# Mutating an antibody Fv against a HigA antidote protein

The target was a HigA-family addiction module antidote protein from Burkholderiales.

Target sequence: MITMHPGEYLQVSYMEPHGLTQKDLAASLGVSTAAVSRLLAGKSDLSPEMAVRLQLVFGRSAESWMSMQTSHSLALAKAALDPASVRPIFLGEKDAA

Starting Fv sequence: VH: DVQLQESGPGLVKPSQSLSLTCSVTGYSITSEGFWNWIRQFPGNKLEWMGYIQFKGIILYNPSLKNRVSITRDTSKNQFFLKLNSVTAEDTARYYCTRVYDFDDYWGQGTLVTVSA VL: DIVMTQSQKFMSTSVGDRVSITCKASQNIYSLLAWYQQKPGQSPKLLIYSASRRNTGVPDRFTGSGSGTDFTLTINNMKSEDLADYFCQQALKGVLTFGAGTKLELK

Folding the sequences together gives this model.
């Protein structure tokens, strides 16, 4: 897989270097340890609310967190979709102006 | 316009401490960003030394074996590098930088020579 | 720690050429790679982030590609102002590491 779930990035870029436990992170983010566990395991998408919380805790922008989640989710969707199951609508090029 | 400028002694004797200041203008160091020290050795190799992020959270490169400390004075809009027990191998050009997502600002760098 | 390897320290090129500089990571870094350009007497400048995205003001002749462990910076239609050192940098782990650099030289 060529994309990364934000939970893995959070683990390797912030938790490991700073020696943070899941309990420490949950307390800092103001969420349950179950929510942290699911995020870190890649079992839940990173929500915009969580992205804002991560910005406030770690300083990386909420937009950056959402971009990483979006890239991951799109990669999964593209891999799952059979391109032959959809057909483009040809709308013409003559009146593009 | 964010500008960073390094300052400090250009010559340090072995076994002493190297101390540098990064003076920041055009942006508060307590506003968003990671404020880094990076050095470039003769031969052009780059080494990240550590950061202090805008809320004061610090991370150091473990390869510096606890010789490094980074601090700040928010009232002067400055952050600092201290490197203890220097040897000739610490001779390098030292840069301070700001990184916030994909915004990347570097000072001009200051040469520090460690020599008897 | 993630080791970034740029196997070619020097590359000879000519104006107008297509030049490719490679970088290899010691482990999967996904697309979390940056390229820096450093001209003589200047500080490094961010060219490419996220493996393939050009930073503001970077000409279209610079393209980044790759993912996982193998990455390439390509300069199409090489110009004299492109003679510089080029460094890759992993952006995955909080302990940042750089490649040793590749210097472009005129033939």
């Amino acid at each position: 897989m060529i994309t990364m779930h934000p939970g893995e990035y959070l683990q390797v870029s912030y938790m490991e270097p700073h020696g943070l436990t899941q309990k420490d992170l949950a307390a800092s983010l103001g969420v349950s340890t179950a929510a942290v566990s699911r995020l870190l395991a890649g079992k839940s998408d990173l929500s915009p609310e969580m992205a804002v919380r991560l910005q406030l805790v770690f300083g990386r922008s909420a937009e950056s967190w959402m971009s990483m989640q979006t890239s991951h989710s799109l990669a999964l969707a593209k891999a799952a979709l059979d391109p032959a199951s959809v057909r483009p609508i040809f709308l013409g090029e003559k009146d593009a102006a | 316009d964010v500008q960073l400028q390094e300052s400090g002694p250009g010559l340090v004797k072995p076994s002493q401490s190297l101390s540098l200041t990064c003076s920041v203008t055009g942006y508060s160091i307590t506003s968003e960003g990671f404020w880094n020290w990076i050095r470039q050795f003769p031969g052009n190799k780059l080494e990240w030394m550590g950061y202090i992020q805008f809320k004061g959270i610090i991370l150091y490169n473990p390869s510096l074996k606890n010789r490094v400390s980074i601090t700040r004075d928010t009232s002067k809009n400055q952050f600092f590098l201290k490197l203890n027990s220097v040897t000739a191998e610490d001779t390098a050009r030292y840069y301070c930088t700001r990184v916030y997502d994909f915004d990347d600002y570097w000072g001009q760098g200051t040469l520090v020579t460690v020599s008897a | 720690d993630i080791v970034m390897t740029q196997s070619q320290k020097f590359m000879s090129t000519s104006v107008g050429d297509r030049v490719s500089i490679t970088c290899k990571a010691s482990q999967n870094i996904y697309s979390l790679l940056a390229w820096y350009q450093q001209k003589p007497g200047q500080s490094p400048k961010l060219l490419i982030y996220s493996a393939s995205r050009r930073n503001t003001g970077v000409p279209d002749r610079f393209t980044g590609s790759g993912s996982g462990t193998d990455f390439t910076l390509t300069i199409n239609n090489m110009k004299s102002e492109d003679l510089a050192d080029y460094f890759c940098q992993q952006a995955l782990k909080g302990v940042l590491t750089f490649g040793a650099g590749t210097k472009l030289e005129l033939k």

All structures and outcomes were computed rather than measured, by comparing predicted interfaces.

## Trial 1: tyrosine in place of H:Gln53, aspartate in place of L:Gly94

H: and L: mark the binder's heavy and light chains, each numbered sequentially; unprefixed residues are the target's. H:Gln53 grazed Val57 and Phe58, while L:Gly94 lay just within reach of Val12, Ser13 and Pro17.

Modeling suggested that, upon these mutations, the binder lost much of its affinity relative to the parent sequence, meaning the best design so far. No reliable pose emerged. Either larger side chain may have crowded the interface.

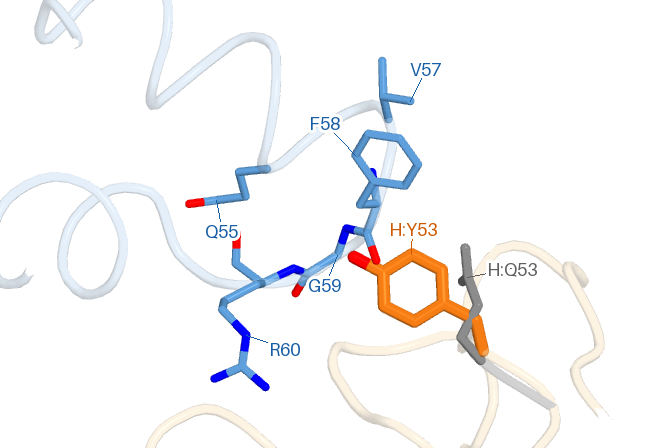
Tyrosine (orange) in place of H:Gln53 (gray), overlaid on the parent pose near target Val57, Phe58 and Gly59 (blue). These views use one predicted model apiece and draw its polar contacts as dashes; some don't hold up in repeat predictions, and the text doesn't count them.

## Trial 2: asparagine in place of H:Glu32, serine in place of H:Asp101

H:Glu32 brushed Gln55, and H:Asp101 hydrogen-bonded to the side chain and backbone of Ser61.

Following these mutations, the binder was predicted to bind more weakly. Its placement was uncertain. Both mutations removed a negative charge, and serine probably could not reproduce the paired hydrogen bonds of a carboxylate.

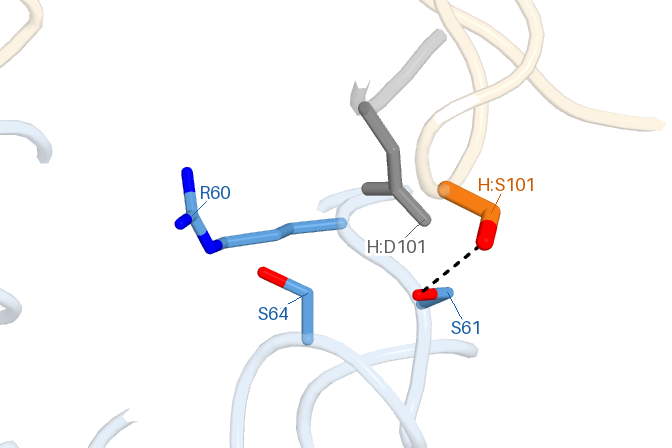
Serine in place of H:Asp101, near Arg60, Ser61 and Ser64.

## Trial 3: glycine in place of L:Ser31, arginine in place of L:Leu92

L:Ser31 lightly touched Ile2. L:Leu92 rested against Met4 and Val12, its backbone hydrogen-bonding to Ser13.

With these mutations made, the binder was expected to bind worse. No dependable pose resulted, but charged arginine plausibly suited that hydrophobic patch poorly, and glycine may have loosened its loop.

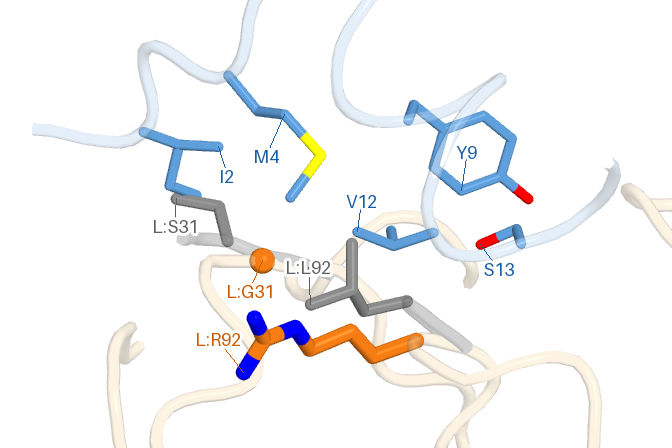
Arginine in place of L:Leu92 and glycine in place of L:Ser31, near Ile2, Met4 and Val12.

## Trial 4: isoleucine in place of H:Leu59 and L:Leu32, methionine in place of H:Tyr100, aspartate in place of L:Leu92

H:Leu59 lay against Pro17 and His18, H:Tyr100 against Ser61, L:Leu32 against Tyr9, and L:Leu92 against Met4 and Val12.

Benchmarked against the parent sequence, the variant ranked far lower for predicted binding. Its contacts could not be assigned. Burying aspartate against nonpolar side chains is costly, making it one suspect among four.

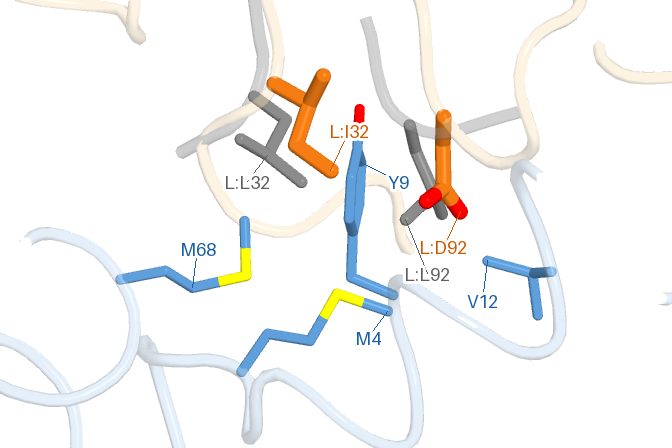
Aspartate in place of L:Leu92 and isoleucine in place of L:Leu32, overlaid near Met4, Tyr9 and Val12.

## Trial 5: histidine in place of H:Phe34, tyrosine in place of L:Leu96

H:Phe34 leaned on Tyr14, whereas L:Leu96 had no persistent partner on the target.

After these mutations, the binder showed a predicted gain in affinity, and both were carried forward. H:His34 kept the Tyr14 contact, and L:Tyr96 just reached Ser13. Elsewhere, H:Phe54 gained packing against Val57 and Phe58, and H:Ile57 against His18, while H:Lys55 stopped packing against Leu56. The smaller histidine ring may have let the neighboring loop settle closer, although neither mutation was tested alone.

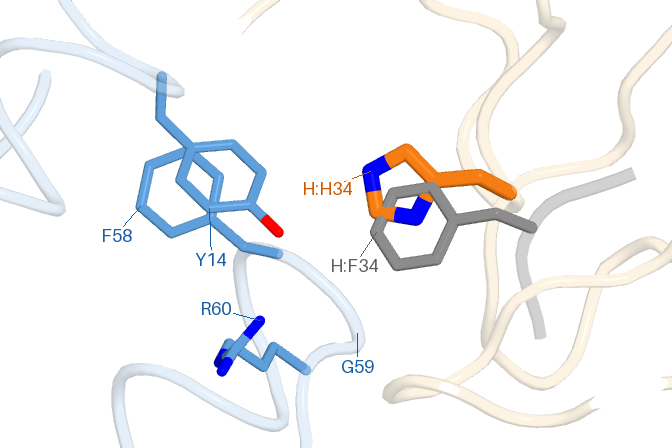
Histidine in place of H:Phe34, near Tyr14 and Phe58.

## Trial 6: phenylalanine in place of H:His34, threonine in place of H:Tyr100, tryptophan in place of L:Tyr30, proline in place of L:Leu32

H:His34 contacted Tyr14, H:Tyr100 covered Gly59 and Ser61, L:Tyr30 spanned Ile2 to Met4, and L:Leu32 met Tyr9.

Modeling suggested that these mutations sharply reduced affinity. No pose was trustworthy. Proline could have distorted its loop, and threonine offered much less packing surface than tyrosine.

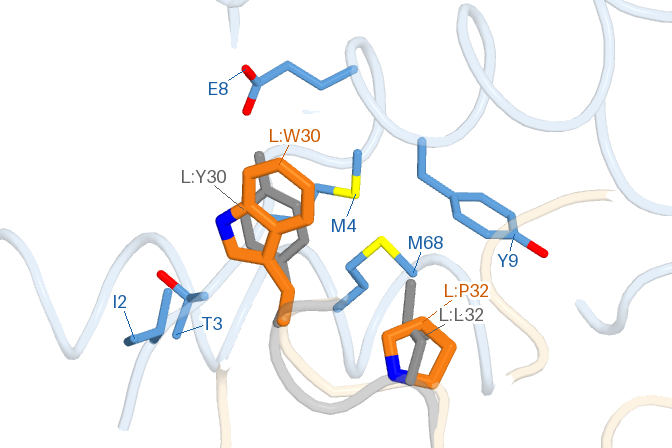
Tryptophan in place of L:Tyr30 and proline in place of L:Leu32, overlaid near Ile2, Met4 and Tyr9.

## Trial 7: phenylalanine in place of H:Gln53, valine in place of L:Leu92

H:Gln53 now hydrogen-bonded to the Phe58 backbone, and L:Leu92 still engaged Met4, Val12 and Ser13.

Following these mutations, the binder was predicted to bind less tightly. H:Phe53 lay against Gln55, Leu56 and Gly59 without that hydrogen bond, while L:Val92 held no lasting contact. Valine was probably too short, and the new aromatic packing apparently could not offset the losses.

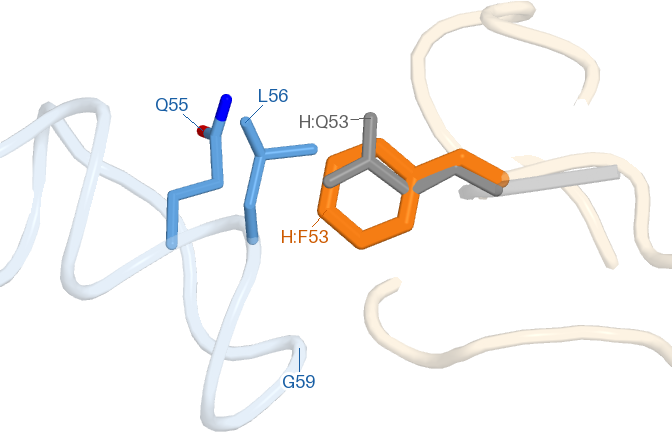
Phenylalanine in place of H:Gln53, with the parent overlaid on the new pose, near Gln55, Leu56 and Gly59.

## Trial 8: isoleucine in place of H:His34, valine in place of H:Phe54, asparagine in place of H:Ile58, phenylalanine in place of L:Leu92

H:His34 met Tyr14, H:Phe54 covered Leu56 through Gly59, H:Ile58 grazed His18, and L:Leu92 sat on Met4 and Val12.

With these mutations made, the binder was expected to bind worse. It adopted a different pose: H:Ile34 met Phe58 and Gly59, H:Val54 met Gln55, L:Phe92 moved to Ala27, and H:Asn58 was unengaged. Losing the broad H:Phe54 ring may have helped dislodge the original arrangement.

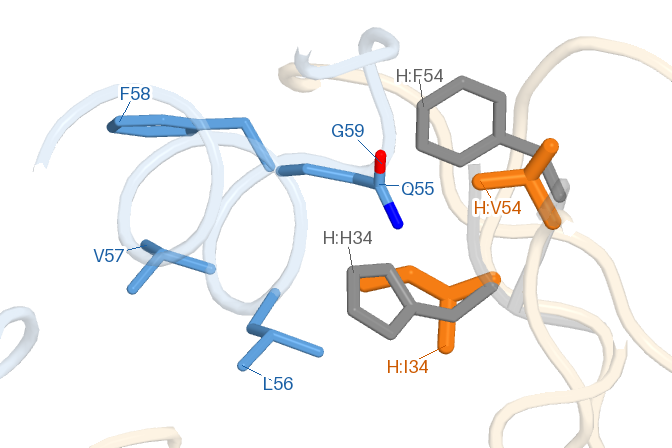
Valine in place of H:Phe54 and isoleucine in place of H:His34, in the new pose near Gln55, Phe58 and Gly59.

## Trial 9: histidine in place of H:Tyr100, glutamate in place of H:Asp101, isoleucine in place of L:Tyr30, phenylalanine in place of L:Tyr96

H:Asp101 formed a salt bridge with Arg60 and hydrogen bonds with Ser61 and Ser64. H:Tyr100 covered Gly59 and Ser61, L:Tyr30 spanned Ile2 to Met4, and L:Tyr96 brushed Ser13.

Benchmarked against the parent sequence, this variant ranked far lower for computed binding. It could not be placed reliably. Glutamate kept the charge but perhaps overshot the serines, and shrinking two contacting tyrosines may have cost packing.

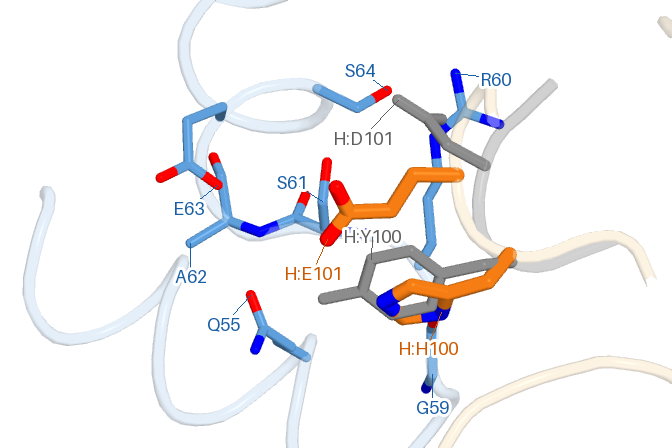
Glutamate in place of H:Asp101 and histidine in place of H:Tyr100, overlaid near Arg60, Ser61 and Ser64.

## Trial 10: glutamate in place of H:Gln53, valine in place of H:Ile58

H:Gln53 bonded to the Phe58 backbone, while H:Ile58 only skimmed His18.

After these mutations, the binder showed a large loss in predicted affinity. The pose changed, with H:Glu53 hydrogen-bonding to Gln55 and H:Val58 making no consistent contact. Glutamine can donate a hydrogen bond to a backbone carbonyl and charged glutamate cannot, which may explain part of the loss.

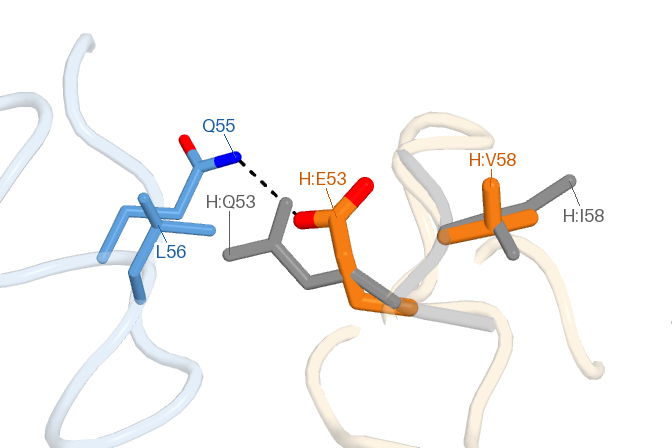
Glutamate in place of H:Gln53 and valine in place of H:Ile58, in the new pose with Gln55 and Leu56.

## Trial 11: alanine in place of H:Gly33, leucine in place of H:Phe102, isoleucine in place of L:Leu92, asparagine in place of L:Lys93

H:Gly33 grazed Gly59, and H:Phe102 had no stable target contact. L:Leu92 engaged Met4, Val12 and Ser13, with L:Lys93 also lying against Val12.

Modeling suggested that, upon these mutations, the binder lost a great deal of affinity. The pose was unresolved. Isoleucine's earlier branching and asparagine's shorter, polar side chain could both have disrupted packing around Val12.

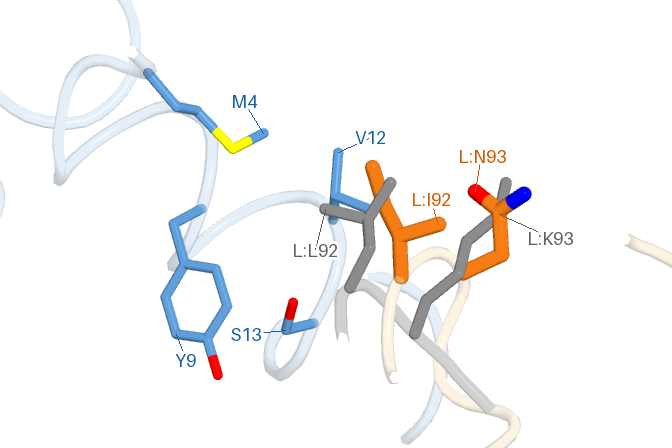
Isoleucine in place of L:Leu92 and asparagine in place of L:Lys93, overlaid near Met4, Val12 and Ser13.

## Trial 12: glutamine in place of H:Gly33, tryptophan in place of H:His34, arginine in place of H:Tyr100, phenylalanine in place of L:Lys93

H:Gly33 skimmed Gly59, H:His34 met Tyr14, H:Tyr100 covered Gly59 and Ser61, and L:Lys93 contacted Val12.

Following these mutations, the binder was predicted to bind far more weakly. Three positions kept their partners, and H:Trp34 added a hydrogen bond to the Phe58 backbone, but H:Arg100 disengaged. Trading an aromatic ring for a positive charge near Arg60 was a plausible cause.

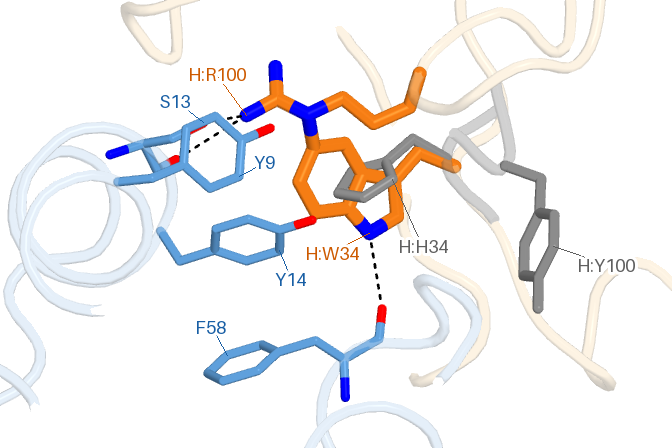
Arginine in place of H:Tyr100 and tryptophan in place of H:His34, in the new pose with Tyr14 and Phe58.

## Trial 13: leucine in place of H:Ile57, glutamate in place of L:Ala91

H:Ile57 rested on His18, and L:Ala91 lightly touched Tyr9.

With these mutations made, the binder was expected to bind better, and both entered the parent sequence. H:Leu57 still rested on His18, and L:Glu91 still only brushed Tyr9, so these contacts did not explain the gain.

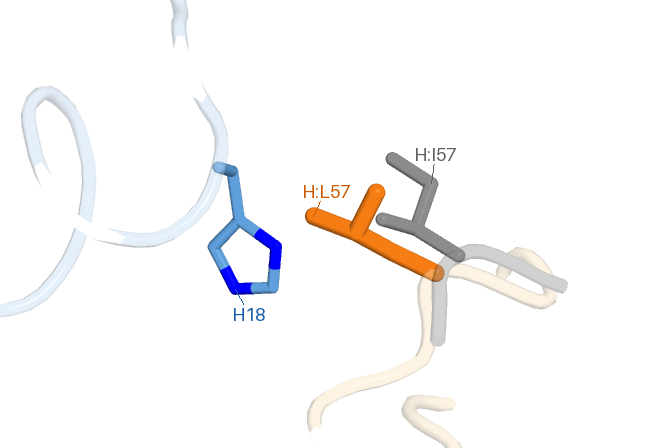
Leucine in place of H:Ile57, beside His18.

## Trial 14: aspartate in place of H:Gly33, tyrosine in place of L:Asn28

H:Gly33 now shared a backbone-to-backbone hydrogen bond with Gly59, and L:Asn28 grazed Ile2.

Benchmarked against the parent sequence, the variant ranked lower for predicted binding. H:Asp33 kept the backbone bond and L:Tyr28 pressed against Ile2, but L:Ser31 and L:Ser67 lost their hydrogen bonds to the Ile2 backbone. The added ring may have displaced the target's N-terminus, or the aspartate may have been costly to shield from water.

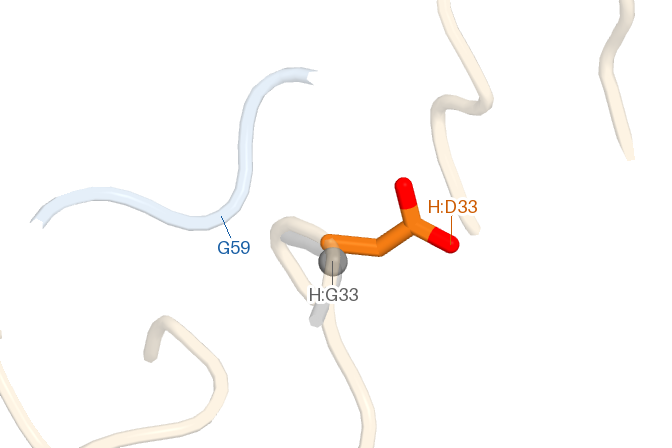
Aspartate in place of H:Gly33, beside Gly59.

## Trial 15: lysine in place of H:Tyr100, glutamate in place of L:Tyr30

H:Tyr100 made packing contacts and hydrogen bonds with Gln55, Arg60 and Ser61. L:Tyr30 covered Ile2 to Met4 and hydrogen-bonded to Glu8.

After these mutations, the binder showed a steep loss in modeled affinity. L:Glu30 hydrogen-bonded to Thr3 and Met4 but left Ile2 and Glu8, H:Lys100 found no regular partner, and H:His34 lost Tyr14. Besides removing two rings, the mutations may have introduced like-charge repulsion near Arg60 and Glu8.

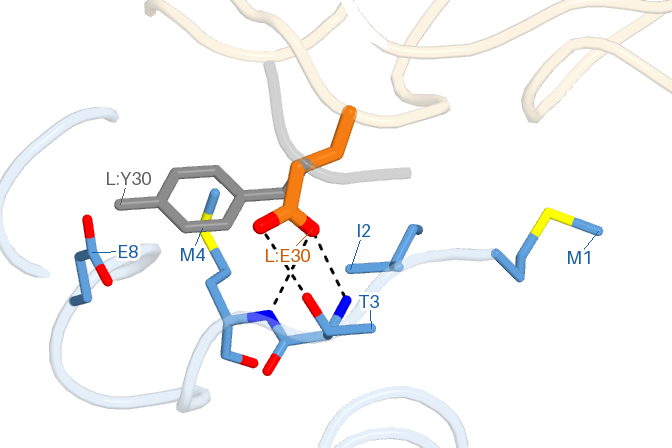
Glutamate in place of L:Tyr30, near Thr3, Met4 and Glu8.

## Trial 16: alanine in place of H:Gly33, glutamate in place of H:Asp104, phenylalanine in place of L:Leu32 and L:Lys93

H:Gly33 bonded to the Gly59 backbone, H:Asp104 had no sustained target contact, L:Leu32 met Tyr9, and L:Lys93 met Val12.

Modeling suggested that, upon these mutations, the binder gained affinity, and all four were kept. L:Phe32 reached Met4 and Met68 as well as Tyr9, while L:Phe93 lay on Val12 and hydrogen-bonded through its backbone to Ser13. H:Ala33 merely grazed Gly59, and H:Glu104 remained unengaged. Fuller coverage of the hydrophobic patch probably helped, though no mutation was isolated.

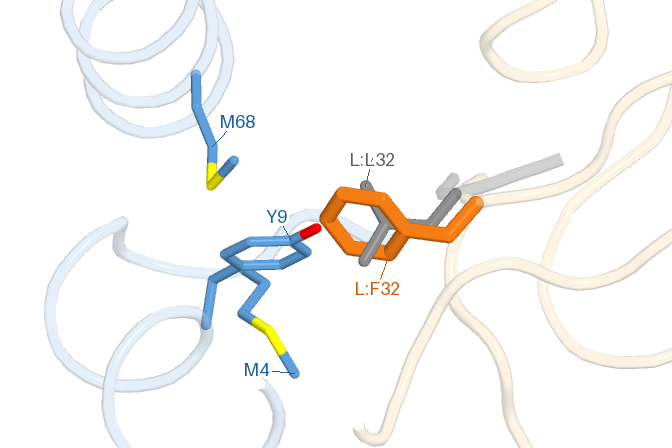
Phenylalanine in place of L:Leu32, near Met4, Tyr9 and Met68.

## Trial 17: isoleucine in place of H:Leu57 and H:Leu59

Both leucines lay against His18, and H:Leu59 also reached Pro17.

Following these mutations, the binder was predicted to bind more weakly. H:Ile57 slipped off His18, H:Ile59 kept only His18, and the hydrogen bonds from H:Tyr51 to His18 and H:His34 to Tyr14 disappeared. Because leucine and isoleucine are isomers, shape probably mattered more here than hydrophobicity.

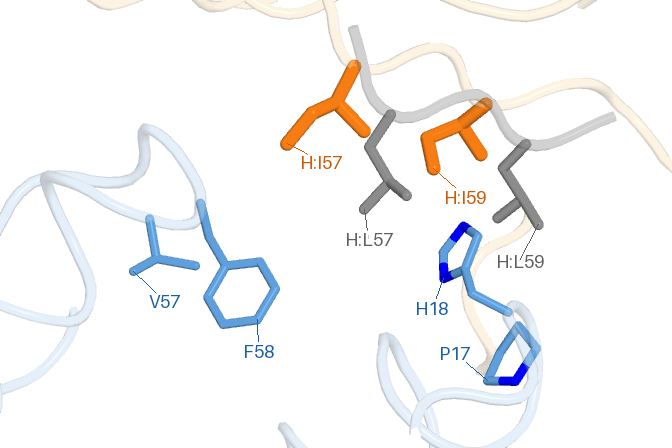
Isoleucine in place of H:Leu57 and H:Leu59, near Pro17 and His18.

## Trial 18: isoleucine in place of H:Phe54, phenylalanine in place of H:Leu59, L:Tyr30 and L:Tyr96

H:Phe54 covered Val57 to Gly59, H:Leu59 met Pro17 and His18, and L:Tyr30 spanned Ile2 to Met4. L:Tyr96 had no consistent partner.

With these mutations made, the binder was expected to bind far worse. H:Ile54 only brushed Leu56, H:Phe59 exchanged Pro17 for Tyr14 and Phe58, L:Phe30 lost Thr3, and L:Phe96 stayed unengaged. Hydrogen bonds to Tyr14 and His18 again vanished. Removing one heavy-chain ring and inserting another nearby may have upset the fit.

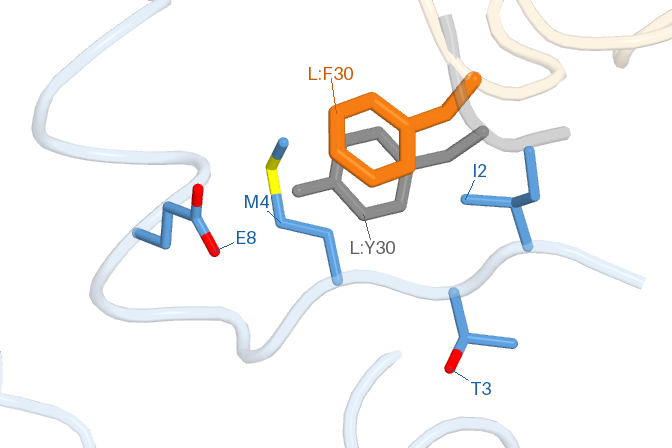
Phenylalanine in place of L:Tyr30, near Ile2, Thr3 and Met4.

## The final design and what the predictions favored

The best design came from trial 16, and its predicted binding was far better than the starting Fv's, with a confidently modeled interface. It carried H:Ala33, H:His34, H:Leu57, H:Glu104, L:Phe32, L:Glu91, L:Phe93 and L:Tyr96.

Final sequence: VH: DVQLQESGPGLVKPSQSLSLTCSVTGYSITSEAHWNWIRQFPGNKLEWMGYIQFKGLILYNPSLKNRVSITRDTSKNQFFLKLNSVTAEDTARYYCTRVYDFDEYWGQGTLVTVSA VL: DIVMTQSQKFMSTSVGDRVSITCKASQNIYSFLAWYQQKPGQSPKLLIYSASRRNTGVPDRFTGSGSGTDFTLTINNMKSEDLADYFCQQELFGVYTFGAGTKLELK

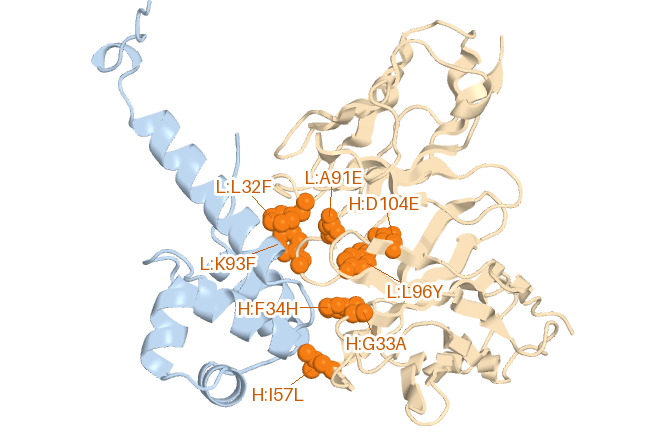
The final complex, with the target pale blue, the binder pale orange and the mutated side chains as orange spheres.

Because mutations always came in groups, preferences at single positions remained inferences. On the light chain, the predictions favored broad hydrophobic side chains: L:Tyr30 along Ile2 to Met4, L:Phe32 against Met4, Tyr9 and Met68, and L:Leu92 with L:Phe93 around Val12.

On the heavy chain, they favored the aromatic rings of H:Phe54 and H:Tyr100 over Val57 to Ser61, with H:Leu57 and H:Leu59 around His18. Hydrogen bonds completed the fit, linking H:Glu32 to Gln55, H:His34 to Tyr14, H:Tyr51 to His18, H:Gln53 to the Val57 backbone, and H:Asp101 to Ser61 and Ser64.

The predictions disfavored every variant that replaced H:Gln53, H:Phe54, H:Leu59, H:Tyr100, H:Asp101, L:Tyr30 or L:Leu92. They argued against putting charges at these packing positions, shrinking the contacting rings, or exchanging interface leucines for beta-branched isoleucine or valine.